The target is a protein from Paenibacillaceae that contains a nitrile hydratase alpha/thiocyanate hydrolase gamma domain, and the sequence used here may be just one domain of it. The site is mostly helical and mixes hydrophobic, polar and charged side chains.

Target sequence: MSKGEQLRQQIIQKAWADPAFKQLLLSDPRKALKEAFQIDVPPHIQLETLEETDSRYYLVIPPNPSTAIRNASDANVRAEW

The binder is an antibody Fv, starting as: VH: QVQLQESGPGLVKPSETLSLTCTVSGFSDDSYHWHWVRQAPGKGLEWLGVIYYDGRTTYNTPFTSRLTISVDTSKNQFSLKLSSVTAADTAVYYCARSKSFVIKHWGQGTLVTVSS VL: EIVLTQSPDFQSVTPKEKVTITCRASQSVFLFPHWYQQKPDQSPKLLIKHISSRASGIPSRFSGSGSGTDFTLTINSLEAEDAATYYCQQSFATPRTFGQGTKLEIK

Here is the predicted structure of the unmutated complex.
Amino acid sequence: MSKGEQLRQQIIQKAWADPAFKQLLLSDPRKALKEAFQIDVPPHIQLETLEETDSRYYLVIPPNPSTAIRNASDANVRAEW
Amino acid sequence: QVQLQESGPGLVKPSETLSLTCTVSGFSDDSYHWHWVRQAPGKGLEWLGVIYYDGRTTYNTPFTSRLTISVDTSKNQFSLKLSSVTAADTAVYYCARSKSFVIKHWGQGTLVTVSS
Amino acid sequence: EIVLTQSPDFQSVTPKEKVTITCRASQSVFLFPHWYQQKPDQSPKLLIKHISSRASGIPSRFSGSGSGTDFTLTINSLEAEDAATYYCQQSFATPRTFGQGTKLEIK
């Protein structure tokens, strides 16, 4: 598990263990992360948190990796020729 | 620079309500949270609960039915009420202040004895 | 509820010696263990926050370490004024909990 995944899991586990932290994380995630984990989110980053339930889920669509995977798509075309 | 001072009766009869006030002086930052912690004679520290700057409260499990923590911002005070006390509630009671998940400032403590 | 178990309960120590106090949590408390010192008839005083960060005004002979469930307070060269009871505390989960305390006395 990467350090980023480990941190995300710690944040989630704290929210489960500490309802007051969970409420702060949902309402002001920048402040929650700074105070609990000493994480400074750069000011140009917009950070939101969402709570899933048994009947509400979120499908997260990340940015199209075509700028990062453009070379992979090009490699596939090249491999055909 | 911040000072916390507990006040209230030192003697409470069994089955009555223990009532304490913590007066806060010095610093006025609104990011702080306010705790009550107690220590029975010769025993360790026991966390009772917290009131957050936004007025939400959280209580330790054994006390959820008996404990009320409240704040009076006009008097810079927060208070504790513990109902239906027994001899087991005899302790030194501390008020305390936290920020960033750390309790840093403590009152001097006040002994409350529960006795007939 | 997260139970914090300290070891030892009591220790009699000679000045200048190194003292180690351990705290074991019943589950991981991540970055949220803290250490307090309480001298007789006094309020607790914060020593170490967030595993290893000394509070303002705390001498460098005090240090904290550990991870996960196992945490240690170390006093590198004990001084007479360090005779006190020491508590670990966790603020990871509600309810917040303290260890049972470790009393240090000077020989």

Binder residues carry H: for the heavy chain or L: for the light chain, while target residues have no prefix. Numbering is sequential along each chain. All structures and outcomes here are predictions from a structural model, plausible but untested by experiment. Each mutant is built on and compared with the best design so far, called the working design.

## Mutant 1

Problem: What does L:T94→S in CDR-L3 do?

Solution: Predicted affinity increases greatly, and the edit is kept. Both residues make the same backbone-to-backbone hydrogen bond with A17, so the contacts do not explain the gain. Removing threonine's methyl branch may let the loop settle more comfortably.

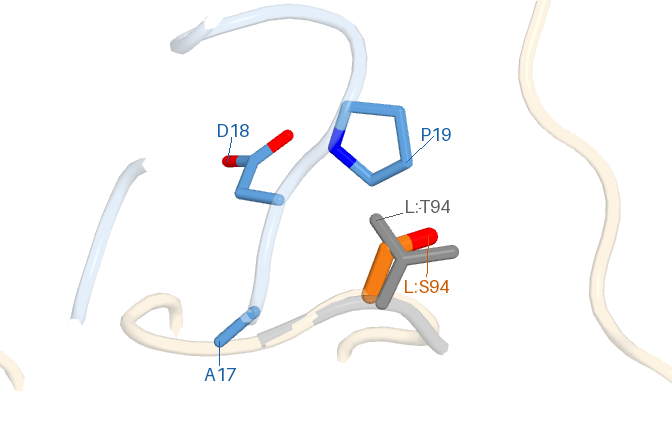
L:T94→S near A17, D18 and P19, with the old side chain gray, the new one orange and target residues blue. Throughout, dashed lines are the polar contacts of just the one model drawn; a bond that most other predictions lack is treated as absent in the text.

## Mutant 2

Problem: How does H:F101→M in CDR-H3 fare?

Solution: The predicted effect is neutral, and the working design stays. Flexible methionine keeps the ring's contacts with K14, E35 and A36 but misses F21. Nearby, H:D30 loses its bonds to K31, while H:Y53 gains a hydrogen bond to it and H:H33 meets E35. These shifts may cancel out.

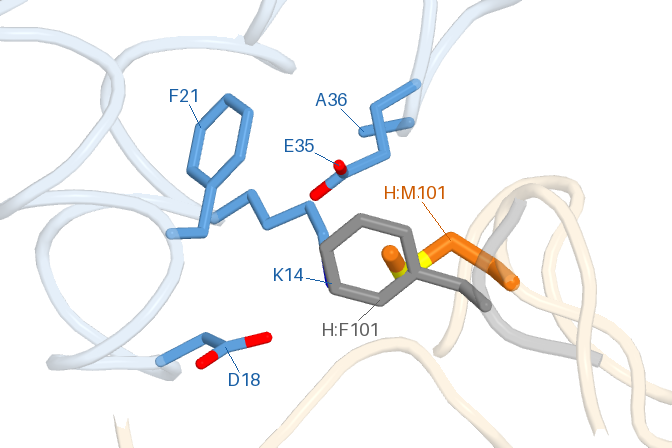
H:F101→M with K14, D18, F21, E35 and A36.

## Mutant 3

Problem: What follows from L:F30→V in CDR-L1 with L:S91→K, L:F92→T and L:S94→Y in CDR-L3?

Solution: The modelled interaction gets much weaker, and the set is dropped. The mutant cannot be placed reliably on the target. Previously L:F30 touched Q10, and the CDR-L3 residues held Q13, K14 and A17. Removing aromatic rings and adding a positive charge near K14 could both hurt, but no edit is isolated.

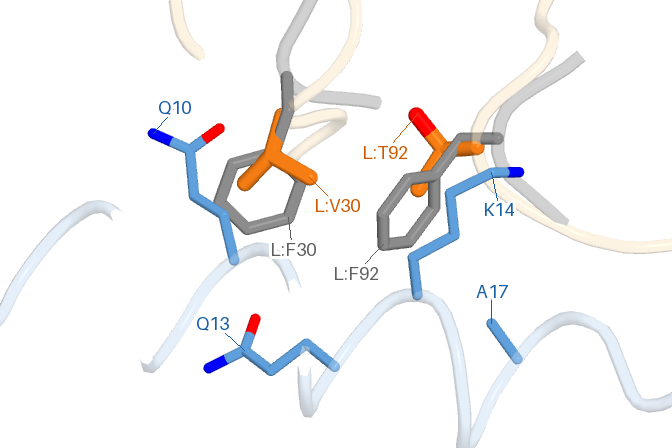
L:F92→T and L:F30→V laid onto the earlier design's pose, beside Q10, Q13, K14 and A17.

## Mutant 4

Problem: What happens with H:V102→L in CDR-H3 plus L:A93→T in CDR-L3?

Solution: The predicted effect is strongly negative, so neither is kept. H:V102 has no lasting target contact, and L:A93 only grazes A17. Larger side chains might distort either loop, but with no dependable pose for the mutant, the cause remains open.

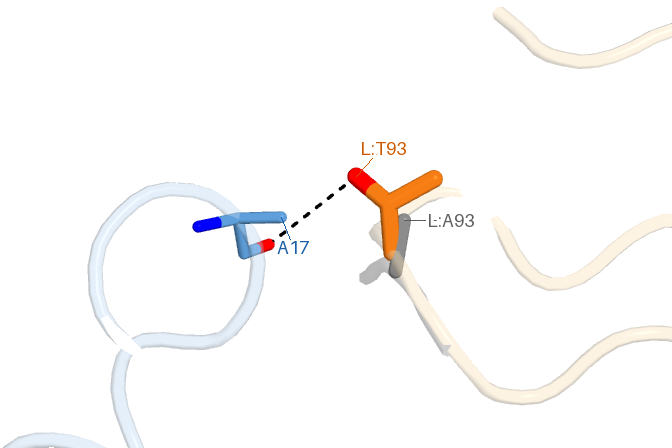
L:A93→T beside A17.

## Mutant 5

Problem: What is the effect of H:S98→T in CDR-H3?

Solution: Predicted affinity decreases sharply, and the mutant is set aside. Neither residue steadily touches the target, yet H:D30 loses its salt bridge and backbone hydrogen bond to K31, and H:R56 its bond to the A20 backbone. The added methyl probably acts indirectly, through loop shape.

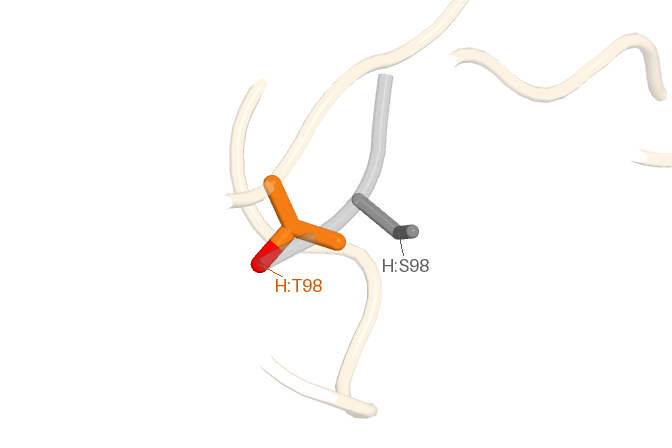
H:S98→T, with no target residue close enough to draw.

## Mutant 6

Problem: How does the design respond to H:R56→I in CDR-H2?

Solution: The modelled interaction gets weaker, so arginine stays. It rests on A20 and hydrogen-bonds to that residue's backbone, which isoleucine's hydrocarbon side chain cannot do. Isoleucine lies against Q23 instead, and the bonds from H:D30 to K31 also disappear.

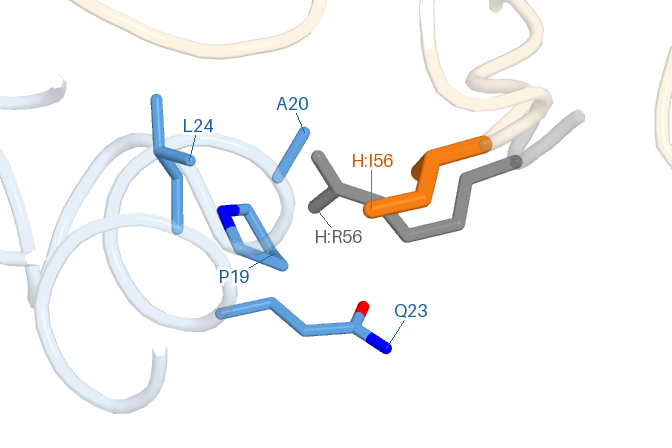
H:R56→I with P19, A20, Q23 and L24.

## Mutant 7

Problem: What comes of H:S31→Y in CDR-H1?

Solution: The predicted effect is negative, and serine is retained. Serine skims K31 and E35, whereas tyrosine presses against K31 and neighboring H:D30 loses its bonds to that lysine. The new packing may not repay the polar contacts it displaces.

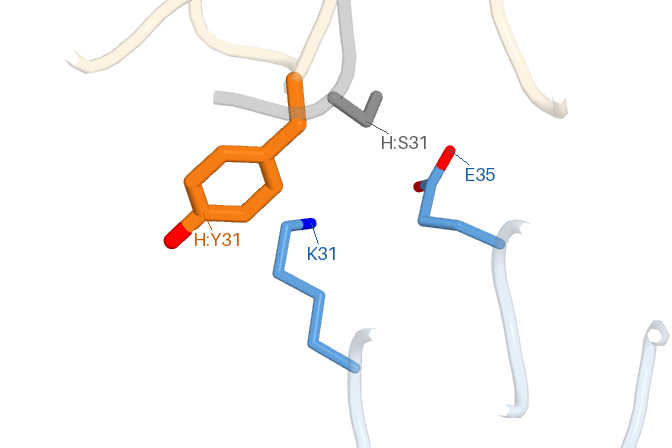
H:S31→Y beside K31 and E35.

## Mutant 8

Problem: What do H:T58→F in CDR-H2, H:S98→T and H:F101→M in CDR-H3, and L:S53→Q in CDR-L2 do together?

Solution: Predicted affinity increases, and all four enter the working design. H:F58 covers P19 and A20, where threonine hardly reached A20, and the longer L:Q53 gains a hydrogen bond to Q38. H:M101 keeps only A36, H:T98 makes no steady contact, and the bonds from H:D30 to K31 and H:R56 to A20 are lost.

Alone, H:S98→T is strongly unfavorable and H:F101→M neutral. The new ring and amide are therefore plausible sources of the gain, though neither edit is tested singly.

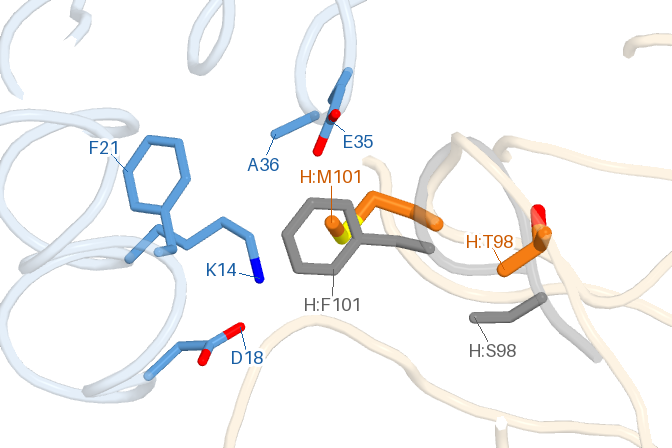
H:F101→M and H:S98→T with K14, D18, F21, E35 and A36.

## Mutant 9

Problem: How does H:S100→P in CDR-H3 turn out?

Solution: The modelled interaction gets weaker, and the edit is dropped. Proline sits against E35, which serine merely brushes, so lost contact is not the explanation. Its ring may restrict the backbone in a way that suits this loop poorly.

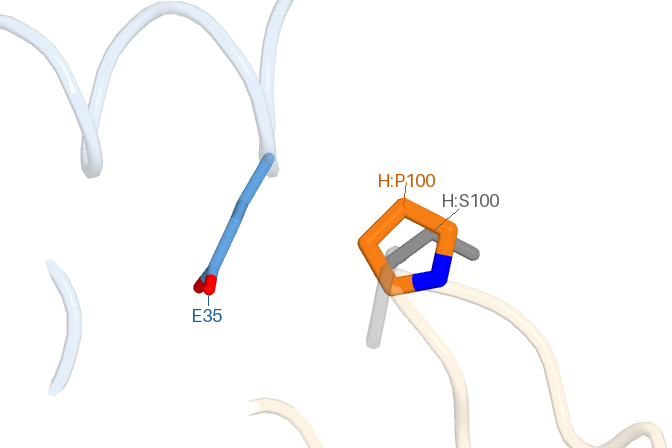
H:S100→P beside E35.

## Mutant 10

Problem: What about H:S100→K at the same position?

Solution: Predicted affinity decreases steeply, so serine remains. Lysine lies against E35 without forming a salt bridge, and L:Q53 loses its hydrogen bond to Q38. Together with proline, this suggests that extra bulk here disturbs the fit, even when the charges look complementary.

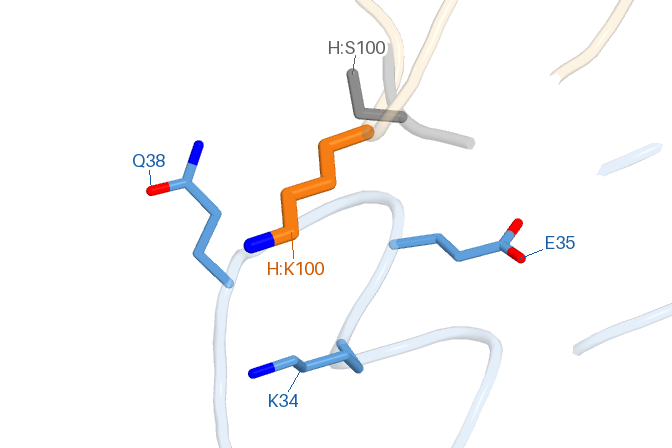
H:S100→K with K34, E35 and Q38.

## Mutant 11

Problem: What does L:F32→E in CDR-L1 change?

Solution: The predicted effect is negative, and phenylalanine stays. Its ring nestles against K14, A36 and F37, while glutamate finds no stable partner, even with K14 nearby. L:F30 and L:L31 pick up F37, but the bond from L:Q53 to Q38 is lost. This patch appears to prefer a hydrophobic cover.

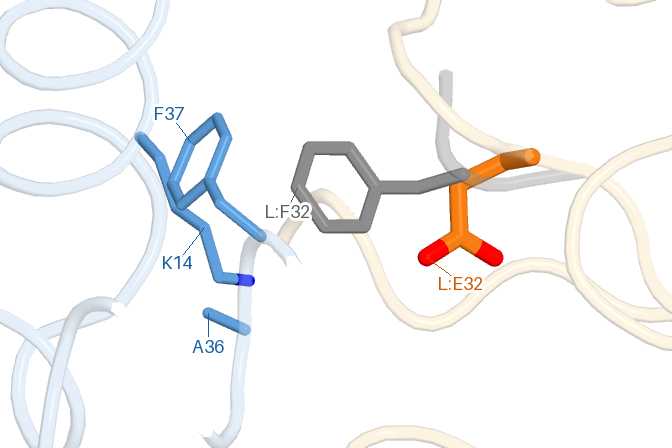
L:F32→E with K14, A36 and F37.

## Mutant 12

Problem: How does L:F30→L in CDR-L1 fare?

Solution: The modelled interaction gets stronger, and leucine is carried forward. It keeps the contact with Q10 and gives up Q13. Across the interface, H:H33 now meets E35 and H:F58 reaches Q23, so the smaller side chain may let the whole Fv seat better.

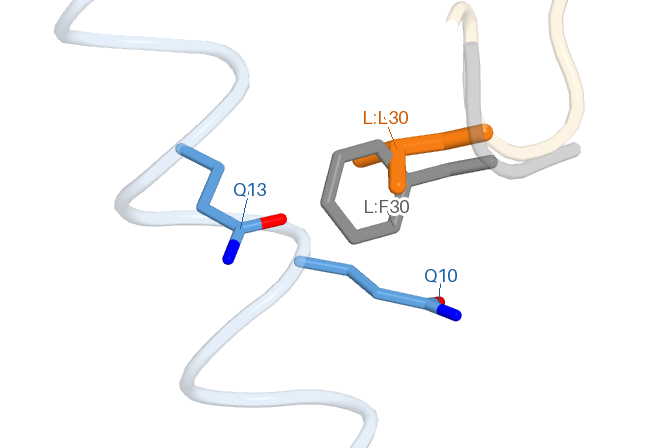
L:F30→L beside Q10 and Q13.

## Mutant 13

Problem: What results from L:Q53→D in CDR-L2?

Solution: Predicted affinity decreases, and glutamine is retained. Its hydrogen bond to Q38 vanishes with nothing in its place. Aspartate is probably too short, and its side chain cannot donate a hydrogen bond. This supports a contribution from L:Q53 in mutant 8.

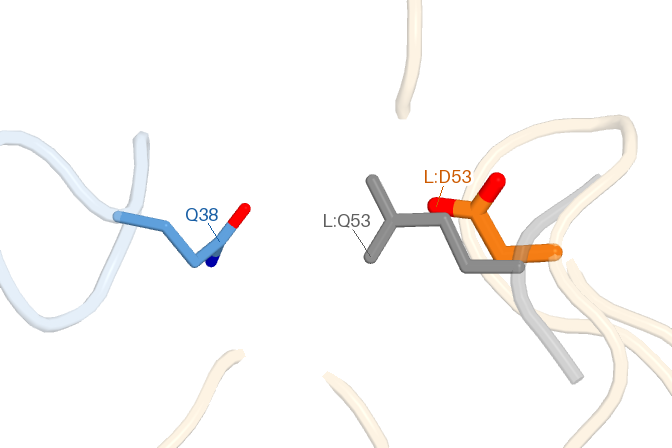
L:Q53→D beside Q38.

## Mutant 14

Problem: What is the combined effect of H:M101→N in CDR-H3, L:L30→Y and L:L31→S in CDR-L1, and L:H50→M in CDR-L2?

Solution: The predicted effect is negative, and none is adopted. H:N101 keeps A36 but loses E35, and H:R56 no longer rests on Q23. L:Y30 adds Q13, L:S31 gains a hydrogen bond to Q10, and L:M50 stays as marginal to A36 and Q38 as histidine. Restoring a ring at L:30 may undo the benefit of leucine, but the edits cannot be separated.

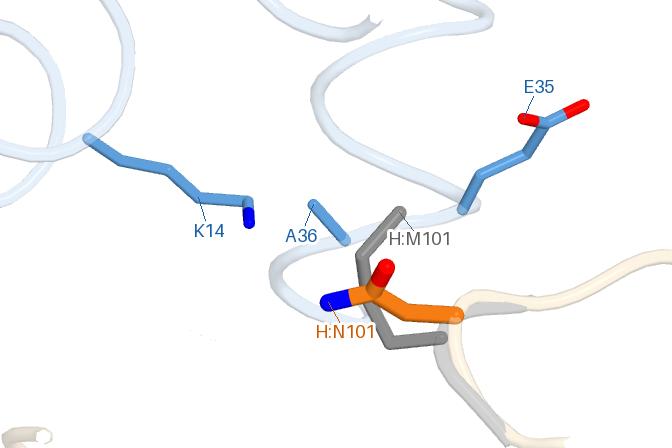
H:M101→N with K14, E35 and A36.

## Mutant 15

Problem: What happens with H:K99→E in CDR-H3?

Solution: The modelled interaction gets far weaker, so lysine stays. It touches E35 only lightly, but glutamate loses even that, and H:H33 loses both its packing and its hydrogen bond with E35. Reversing the charge probably repels this acidic target residue.

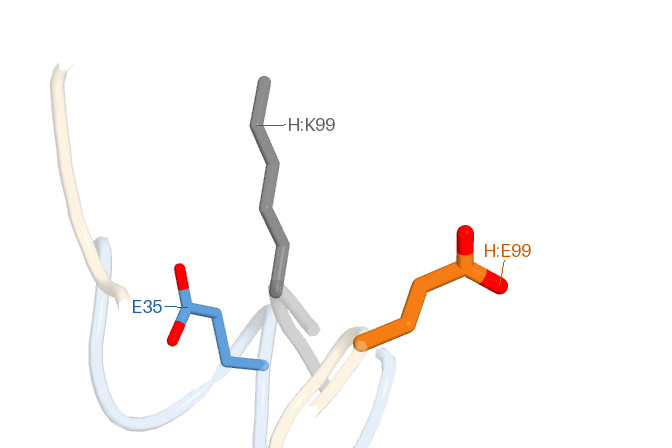
H:K99→E beside E35.

## Mutant 16

Problem: How does the design respond to L:F92→L in CDR-L3?

Solution: Predicted affinity decreases, and the edit is discarded. Leucine preserves the packing and backbone hydrogen bond with K14 but loses Q13 and A17. CDR-L1 gains some contact, while H:H33 and H:F58 lose some. The broad ring seems better suited to spanning this stretch of helix.

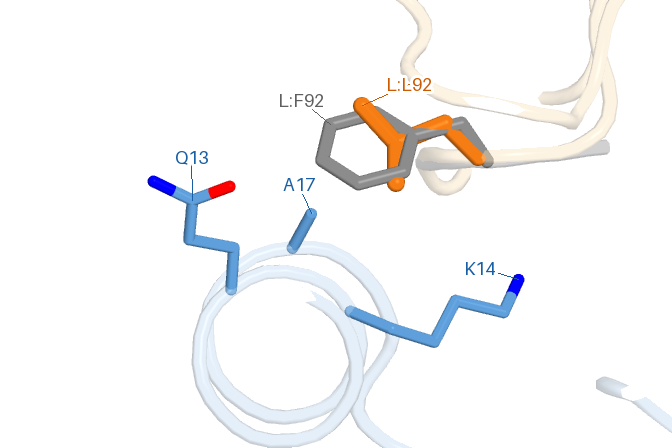
L:F92→L with Q13, K14 and A17.

## Mutant 17

Problem: What does L:S94→D in CDR-L3 do?

Solution: The predicted effect is negative, leaving serine in place. Aspartate loses the backbone hydrogen bond with A17 and brings a negative charge close to D18. H:F58 also lifts off P19 and A20, consistent with repulsion loosening this side of the interface.

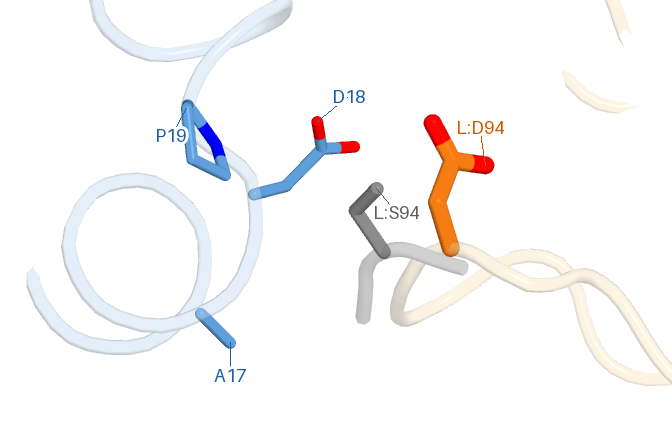
L:S94→D with A17, D18 and P19.

## Mutant 18

Problem: What follows from H:R56→K in CDR-H2 with H:M101→E in CDR-H3?

Solution: Predicted affinity increases, and both edits are kept. H:E101 retains A36, leaves E35 and forms a salt bridge with K14, although it also approaches the like-charged D18. H:K56 still rests on Q23 but lacks arginine's hydrogen bonds to Q23 and S27. The salt bridge plausibly outweighs these costs, but neither edit is tested alone.

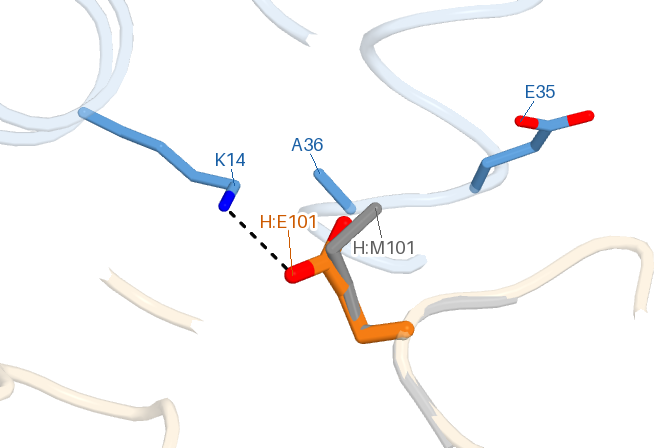
H:M101→E with K14, E35 and A36.

## What this target wants

Mutant 18 is the best design overall, with a confidently modelled interface and much higher predicted affinity than the start.

Its sequence is: VH: QVQLQESGPGLVKPSETLSLTCTVSGFSDDSYHWHWVRQAPGKGLEWLGVIYYDGKTFYNTPFTSRLTISVDTSKNQFSLKLSSVTAADTAVYYCARTKSEVIKHWGQGTLVTVSS VL: EIVLTQSPDFQSVTPKEKVTITCRASQSVLLFPHWYQQKPDQSPKLLIKHISQRASGIPSRFSGSGSGTDFTLTINSLEAEDAATYYCQQSFASPRTFGQGTKLEIK

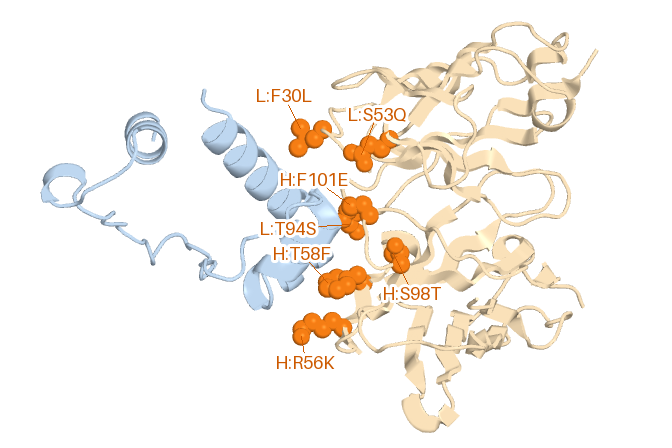
The final complex, with the target pale blue, the binder pale orange and side chains that differ from the start as orange spheres.

The predictions favor a binder that surrounds K14. Aromatic L:F32 covers it along with A36 and F37, and aromatic L:F92 spans Q13 to A17. The backbones of L:S91 and L:F92 hydrogen-bond to it, and acidic H:E101 adds a salt bridge, though its benefit is seen only together with H:K56. Nearby, small, neutral L:S94 suits the backbone bond to A17, and leucine at L:30 suits Q10.

Further out, the favored design has a ring at H:58 over P19 and A20, a long basic side chain at H:56 beside Q23, and a long amide at L:53 reaching Q38. H:Y52 and H:Y53 cover A20, L24 and K31, and H:H33 bonds to E35, although no mutant tests these residues. Near E35, the predictions prefer positive H:K99 and small H:S100.

They argue against acidic side chains at H:99, L:32, L:53 and L:94, against tyrosine at H:31 or isoleucine at H:56, against proline or lysine at H:100, and against removing the ring at L:92. Loop residues with little target contact also call for care, since even conservative edits there can sharply lower predicted affinity.